# Helix by helix: a minibinder against a SnoaL-like domain

The target is a SnoaL-like domain-containing protein from Mycobacteriaceae.

Target sequence: MRPVGSSLHCFPPRPAPRAALPQYFFLSGWPTVRSVESPDPAGTGVVERYLQCLAAHDWDGLAGTIADDGLTREGPFRDVIEGKAEYLDYLRRVLTELPGHRLEVQRVSHVDAGRCYVELTEAFDIDGATRRWPECILFERGGDGLISHISVFFKQGR

Starting binder, a 66-residue minibinder: GLTPSEQMEILLYILFQMLLAFYDIKEEIKANGGSEEELKEVDRMQKAAFRIISQMMSEVEEEEEQ

Here is the predicted structure of the unmutated complex.
Amino acid sequence: MRPVGSSLHCFPPRPAPRAALPQYFFLSGWPTVRSVESPDPAGTGVVERYLQCLAAHDWDGLAGTIADDGLTREGPFRDVIEGKAEYLDYLRRVLTELPGHRLEVQRVSHVDAGRCYVELTEAFDIDGATRRWPECILFERGGDGLISHISVFFKQGR
Amino acid sequence: GLTPSEQMEILLYILFQMLLAFYDIKEEIKANGGSEEELKEVDRMQKAAFRIISQMMSEVEEEEEQ
């Protein structure tokens, strides 16, 4: 199995020029970091509902949070899944055989209307031992308000 | 050499690939009219693989503590 270590979509990052920012910078301001909770019907937003459904293995509910076309899920192993049906099939196949799988959500940070970061730990049990994987997930929503892009990042240990 | 964190991520990746493979094997057996005994054998293989992966993860953690 080949690790894909030689090519990244954004490399090399361009150094920012020291020139003044565009004149709209002051008027636009900095992106506002919204509080971790978004008021939606019943107090639950789309990302929060996604997490609840995933934790409950509610595949129908989970499907309702994801855009029907154009989902891209970038996994923590540089593995990419295109399409809602393919992603749901993957989750079902993996999680059906994974004892004790659960999510421990630490923080939900709504950056703007389309982007949300979630800090969480995934845990599961194998051969009597609990394994914990702290991670960050970026959720992006399209114009329909449904999730259309998911990026999963493991927190690096020593 | 690989860091302990990199070793753990590789082991997790391998675990997930095995989960997918075992799921697919069981589904193929069912689709082809396979016996309960064939499914039990796959389950035994899966449990043995989990034990090996869990032991390897524990060894990585023990080396990290030293």

The structures and the direction of every binding change described here were computed, and no measurement has confirmed them.

## The Leu12 face and the strand at Arg131

The Leu12→Phe + Leu15→Phe + Ser54→Tyr + Glu64→Asp change was predicted to hurt binding badly, so the starting design stayed the best design so far. On the binder's first helix, Phe12 kept Leu12's contacts with the target's Phe77, Phe124, Trp133 and Phe154, and Phe15 added Leu98. On the second helix, Tyr54 lost Ser54's hydrogen bonds to the target's Arg131, which may have contributed. The other contacts don't explain so large a drop.

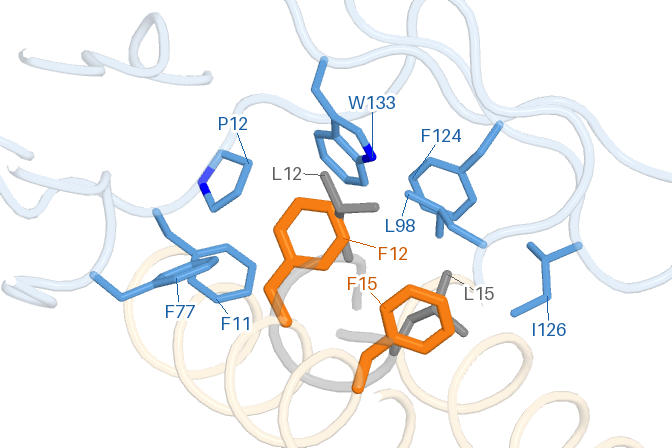
Leu12→Phe and Leu15→Phe near the target's Phe77, Leu98, Phe124 and Trp133, with the old side chains gray, the new ones orange and the target's residues blue. Here and below, any dashes link polar atoms that lie close in one sampled model; the text follows the consensus of the predictions, so the two can differ.

As a variant of the best design so far, Met8→Phe + Asp24→Trp + Ser58→Thr was predicted to be a much weaker binder of the target, and it was set aside. Met8 had packed against Trp133, Asp24 had formed a salt bridge with Arg93, and Ser58 had hydrogen-bonded to Arg131. The variant's placement was too uncertain to read new contacts. Trp24 carries no charge to pair with Arg93, a likely part of the loss.

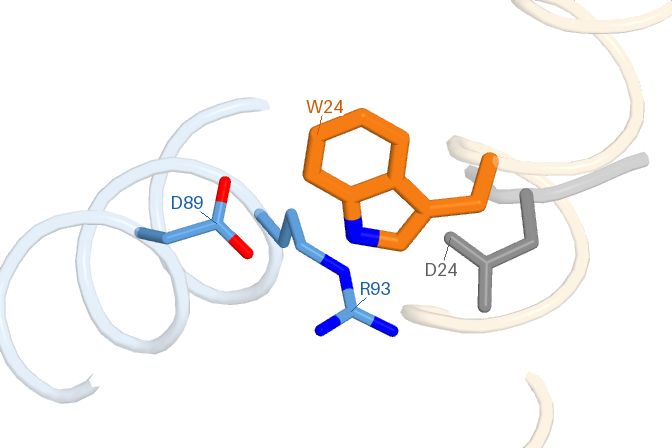
Asp24→Trp beside the target's Asp89 and Arg93, with the variant laid onto the earlier design's pose.

With Leu19→Val + Asp24→Gln + Arg51→Val + Glu64→Arg, the binder's association with the target was predicted to deteriorate sharply, and the starting design was kept. Leu19 had rested on Glu97 and Leu98, while Asp24 and Arg51 had made salt bridges with Arg93 and Asp127. Gln24 and Val51 are both uncharged, so neither pairing could survive, which plausibly mattered. The model gave no reliable pose for the variant itself.

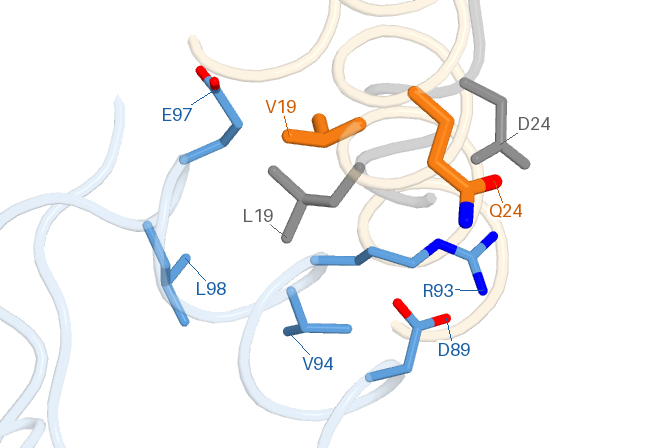
Leu19→Val and Asp24→Gln near the target's Arg93, Val94, Glu97 and Leu98, with the variant laid onto the earlier design's pose.

With Leu12→Met + Leu19→Asn + Ser58→Trp in place, binding was predicted to be far weaker than for the best design so far, which remained unchanged. Met12 lost contact with Phe154. Asn19 gave up its packing on Glu97 and Leu98 for a side-chain hydrogen bond to the backbone of Val94. Trp58 only grazed Arg131, where Ser58 had hydrogen-bonded. Nearby, Ser54's hydrogen bonds to Arg131 and Arg51's salt bridge with Asp127 also disappeared. Weaker polar pairing is one plausible reason.

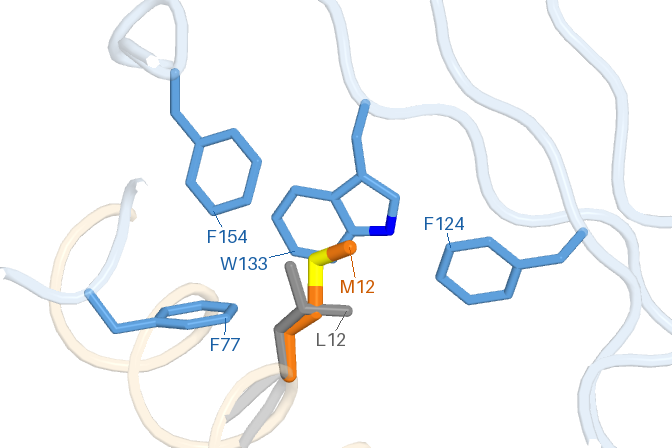
Leu12→Met among the target's Phe77, Phe124, Trp133 and Phe154, with the old binder laid onto the new pose.

## From Phe77 to the Trp133 surface

The Tyr13→Phe + Phe16→His + Leu19→Val change was predicted to be strongly harmful to binding, and it was not carried forward. Tyr13 had packed on Phe77, and Phe16 on Phe77, Val94 and Leu98. Histidine is more polar than phenylalanine and probably suited that greasy patch less well. With no trustworthy pose for the variant, its new contacts remain unknown.

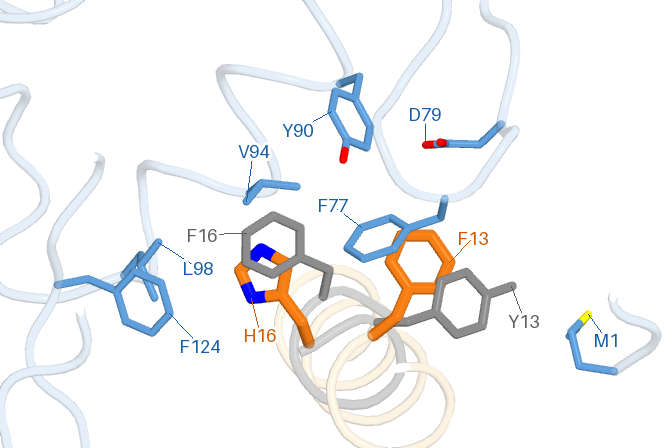
Tyr13→Phe and Phe16→His near the target's Phe77, Val94 and Leu98, with the variant laid onto the earlier design's pose.

As a variant of the best design so far, Met8→Ala + Lys30→Arg + Ser58→Asp was predicted to be about equally effective, so the starting design still stood. Ala8 remained against Trp133 despite its smaller side chain. Residue 30 had no steady target contact before or after. Asp58 replaced Ser58's hydrogen bond to Arg131 with a salt bridge, a sensible match of opposite charges.

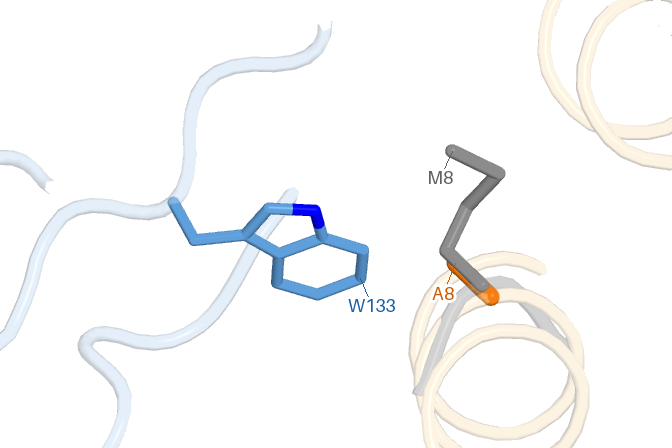
Met8→Ala beside the target's Trp133.

With Glu9→Ser + Leu12→Ile + Asp24→Glu + Arg51→His, association with the target was predicted to worsen greatly, leaving the starting design in place. Ser9 is shorter than Glu9 and made only slight contact with Phe77 and Phe154, a possible source of loss. Ile12 no longer touched Phe124. Glu24 kept the salt bridge with Arg93, while His51 exchanged the one with Asp127 for a hydrogen bond.

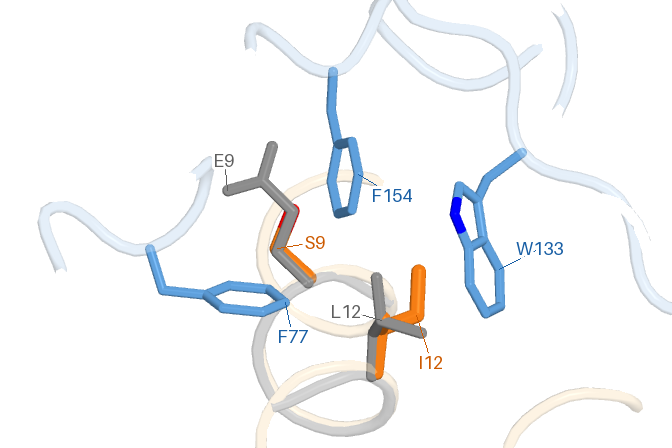
Glu9→Ser and Leu12→Ile near the target's Phe77, Trp133 and Phe154, with the old binder laid onto the new pose.

With Phe16→Trp + Leu20→Phe + Phe50→Met in place, binding was predicted to be far weaker than for the best design so far, and the variant was dropped. Phe16 had covered Phe77, Val94 and Leu98, while Leu20 had packed on Tyr90, Arg93 and Val94. Both replacements are larger, so crowding is possible, but the variant's uncertain placement leaves that open.

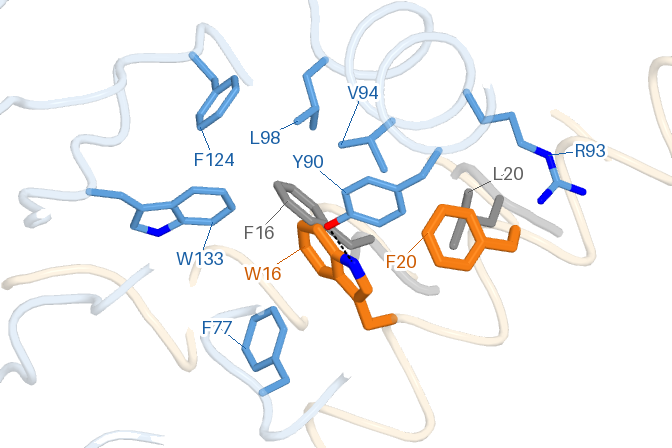
Phe16→Trp and Leu20→Phe near the target's Phe77, Tyr90, Val94 and Leu98.

The Ser5→Gln + Phe16→Leu + Met57→Phe change was predicted to help binding, and this variant became the best design so far. Gln5 kept the side-chain hydrogen bond to the backbone of Gly157. Leu16 touched only Phe77, a smaller footprint than Phe16's. Phe57 packed on Trp133 as well as Arg131, and its added aromatic surface may have helped. Arg51's salt bridge with Asp127 was lost, though, and the three replacements were not tested apart.

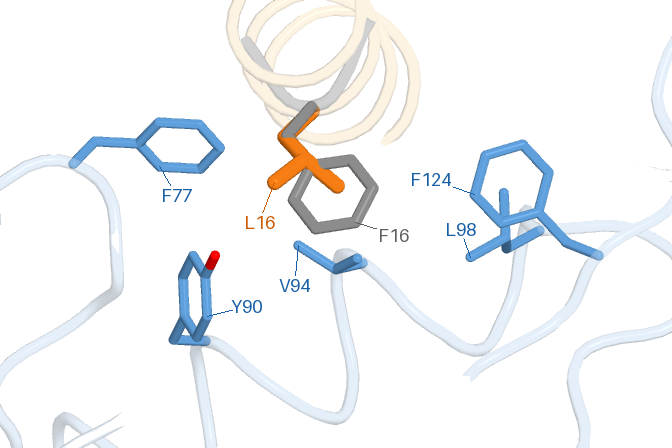
Phe16→Leu near the target's Phe77, Val94 and Leu98.

## The Arg93–Glu97 helix and the neighboring loops

As a variant of the new best design so far, Leu19→Ala + Tyr23→Phe + Phe50→Tyr was predicted to bind about equally well, and it was not adopted. Ala19 still packed on Leu98. Phe23 kept Tyr23's contacts with Arg93 and Thr96 and added Glu97, so the lost hydroxyl seems dispensable. Tyr50 gained a side-chain hydrogen bond to the backbone of Glu97 but lost contact with Ile126.

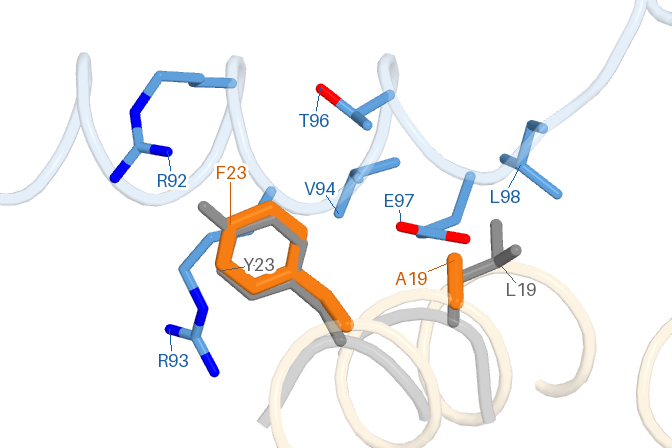
Leu19→Ala and Tyr23→Phe near the target's Arg93, Thr96, Glu97 and Leu98.

With Glu9→Gln + Tyr23→Phe + Phe50→Tyr + Arg51→Lys, association with the target was predicted to decline severely, so the best design so far was retained. Tyr23→Phe and Phe50→Tyr had just appeared in a variant that was predicted to hold its own, which shifts suspicion toward Gln9 and Lys51. Glu9 had packed on Phe154 and Arg51 on Asp127. Lys51 keeps the positive charge, so charge alone offers no explanation there, and no dependable pose was available.

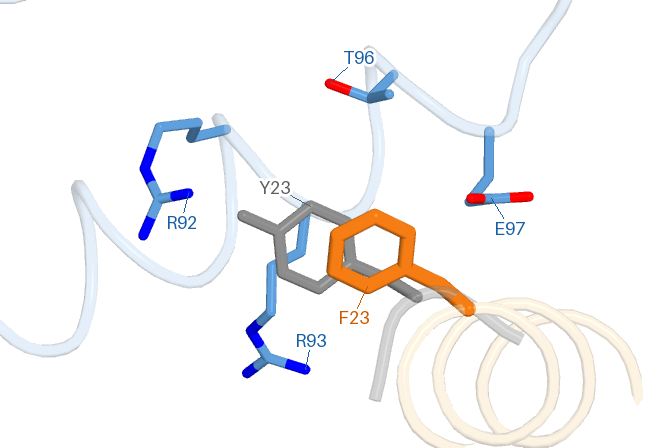
Tyr23→Phe near the target's Arg93, Thr96 and Glu97.

With Tyr23→Phe + Ile25→Ala + Phe50→Tyr in place, binding was predicted to be about the same as for the best design so far, which was left unchanged. Phe23 again reached Arg93, Thr96 and Glu97. Tyr50 hydrogen-bonded to the backbone of Glu97 while still packing on Pro99 and Ile126. Residue 25 had no steady target contact, consistent with its tolerance of a smaller side chain.

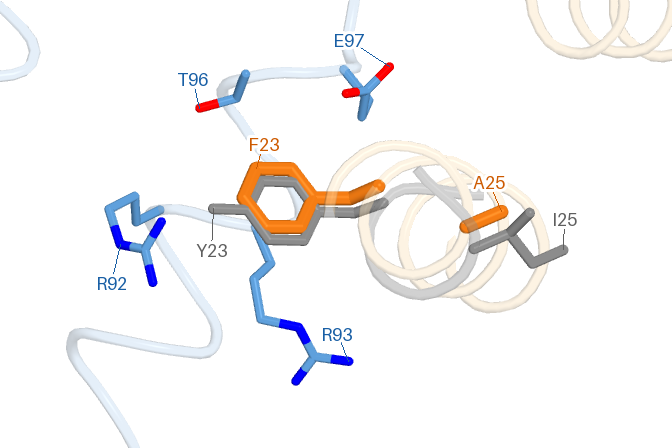
Tyr23→Phe and Ile25→Ala near the target's Arg93, Thr96 and Glu97.

The Met8→Glu + Leu20→Pro + Tyr23→Phe change was predicted to damage binding heavily, and it went no further. Leu20 had packed on Tyr90, Arg93 and Val94 from within the first helix. Proline tends to disrupt helices, so Pro20 is a reasonable suspect, although the model offered no firm pose to check.

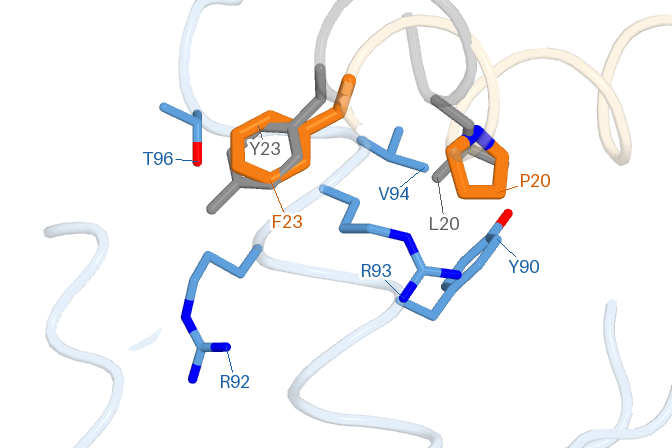
Leu20→Pro and Tyr23→Phe near the target's Tyr90, Arg93, Val94 and Thr96.

## Between the Phe154 patch and Asp127

As a variant of the best design so far, Gln5→Asp + Leu12→Ile + Tyr13→Val was predicted to be a far weaker binder, and it was rejected. Gln5 had hydrogen-bonded to the backbone of Gly157, Leu12 had packed on Phe77, Phe124, Trp133 and Phe154, and Tyr13 had also covered Phe77. Val13 has less surface and no aromatic ring to offer Phe77, a possible cost. The variant's own contacts could not be read with confidence.

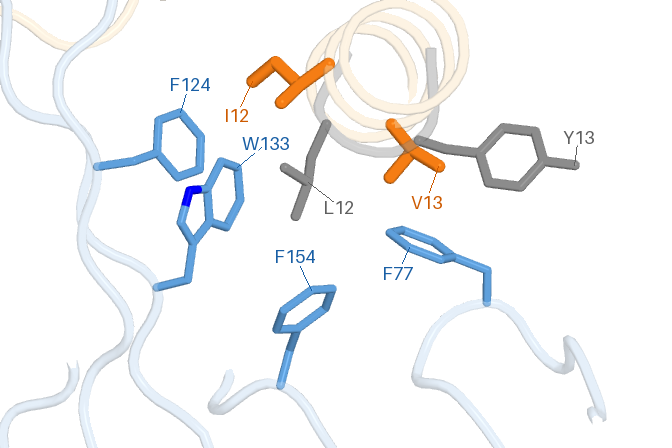
Leu12→Ile and Tyr13→Val near the target's Phe77, Phe124, Trp133 and Phe154, with the variant laid onto the earlier design's pose.

With Glu9→Ser + Phe57→Thr + Glu64→Leu, association with the target was predicted to fall off steeply, and the best design so far stayed put. Ser9 lost Phe154 and only brushed Phe77. Thr57 still packed on Arg131 but no longer on Trp133, so reduced side-chain surface probably contributed. Residue 64 had only marginal contact with Arg158 either way.

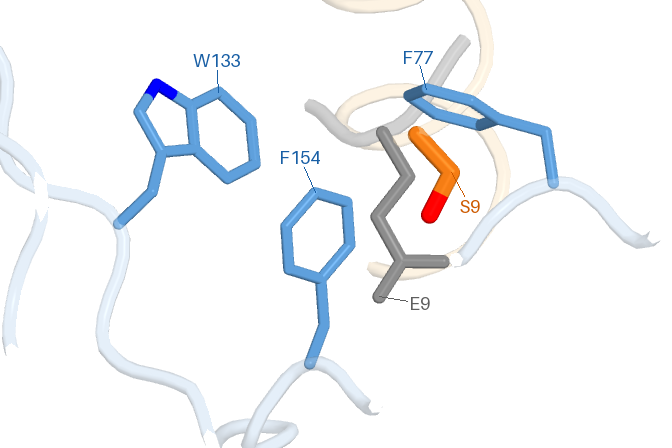
Glu9→Ser near the target's Phe77, Trp133 and Phe154.

With Glu9→Asp + Leu12→Trp + Leu15→Ile + Arg51→Phe in place, binding was predicted to be much weaker than for the best design so far, and none of these replacements was kept. Asp9 still packed on Phe154 and gained a hydrogen bond to Trp133, and Trp12 added Leu98. Ile15, however, lost Ile126. Phe51 had only faint contact with Asp127 and no positive charge to complement it, which may have hurt.

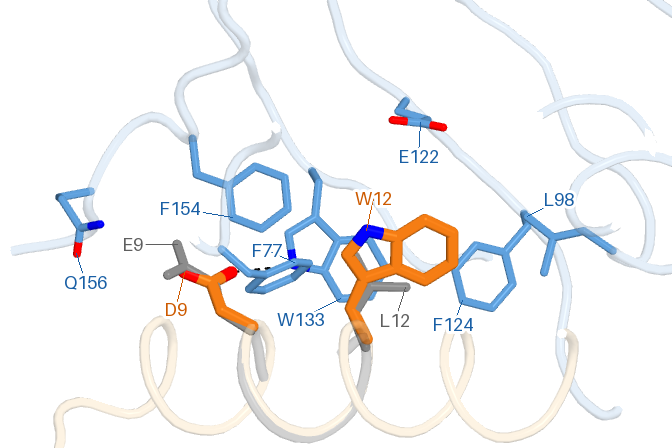
Glu9→Asp and Leu12→Trp near the target's Phe77, Phe124, Trp133 and Phe154, with the old binder laid onto the new pose.

## The charged positions around Glu97 and Arg131

The Met8→Glu + Tyr23→Phe + Gln46→Lys + Ser58→Asp change was predicted to improve binding, and this variant became the best design so far. Lys46 added a salt bridge with Glu97, and Asp58 formed one with Arg131. These opposite-charge pairings plausibly helped. Glu8 still packed on Trp133, and Phe23 again contacted Glu97. One blemish was the binder's Asp43, now close to the like-charged Glu97. The four replacements were not separated.

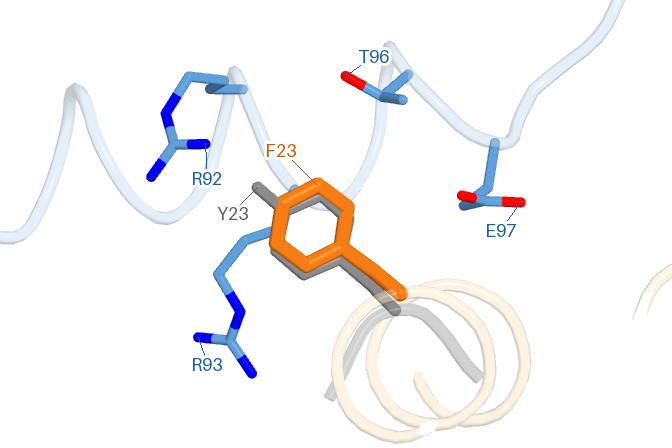
Tyr23→Phe near the target's Arg93, Thr96 and Glu97.

As a variant of this latest best design so far, Tyr13→Val + Leu19→Val + Glu61→Ile was predicted to be a weaker binder, and it was not carried forward. Val13 still packed on Phe77, while Val19 exchanged Leu98 for Val94. Ile61 made only light contact with Arg131. Losing Glu61's negative charge, and with it the salt bridge, is a likely contributor.

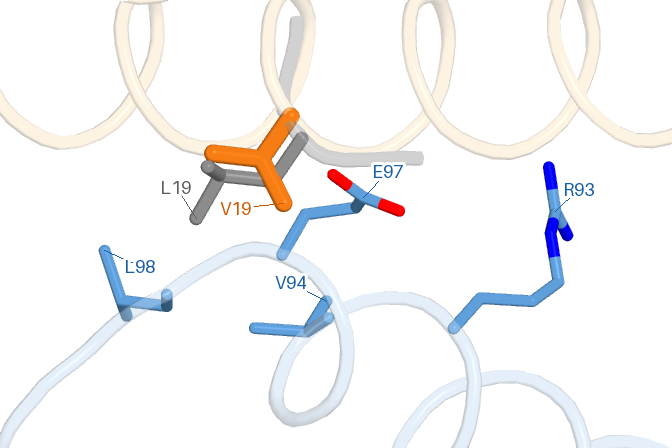
Leu19→Val near the target's Val94, Glu97 and Leu98.

The best design overall was therefore the variant with Glu8, Phe23, Lys46 and Asp58, which also carried Gln5, Leu16 and Phe57 from the earlier predicted improvement. It was predicted to bind far better than the starting design.

Final binder: GLTPQEQEEILLYILLQMLLAFFDIKEEIKANGGSEEELKEVDRMKKAAFRIISQMFDEVEEEEEQ

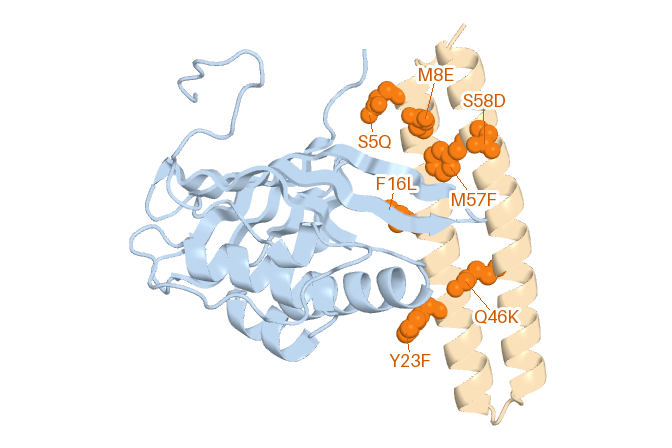
The whole final complex, with the target pale blue, the binder pale orange, and the side chains that differ from the start as orange spheres.

## What this target wants from a binder

The predictions favor a greasy first-helix face. Leu12 sits among Phe77, Phe124, Trp133 and Phe154, and every variant that replaced it was predicted to be far worse, though always alongside other changes. Leu15 and Leu20 are also best kept, with the same caution. Position 16 carried leucine in a variant predicted to improve, while histidine and tryptophan appeared only in ones predicted to be poor. Tyr13 is worth keeping against Phe77. Position 19 tolerated alanine in one variant, so its need for leucine is less certain.

Around this face, charge should complement the target. The predictions favor Asp24 facing Arg93, Lys26 and Lys46 facing Glu97, and Asp58 and Glu61 facing Arg131. Arg51 beside Asp127 is also best retained: even lysine there came with a large predicted loss, although not by itself. Glu9 deserves similar care near Phe154.

Aromatic side chains suit position 57, near Arg131 and Trp133, and position 23, near Arg93 and Thr96. Phenylalanine and tyrosine both look workable at positions 23 and 50. Position 8 accepted alanine or glutamate against Trp133.

What to avoid is proline within the first helix, loss of charge opposite Arg93, Arg131 or Asp127, and the assumption that a larger side chain or an extra contact must improve the predicted binding. Because the replacements were tested in groups, these are preferences to test, not proven rules for single residues.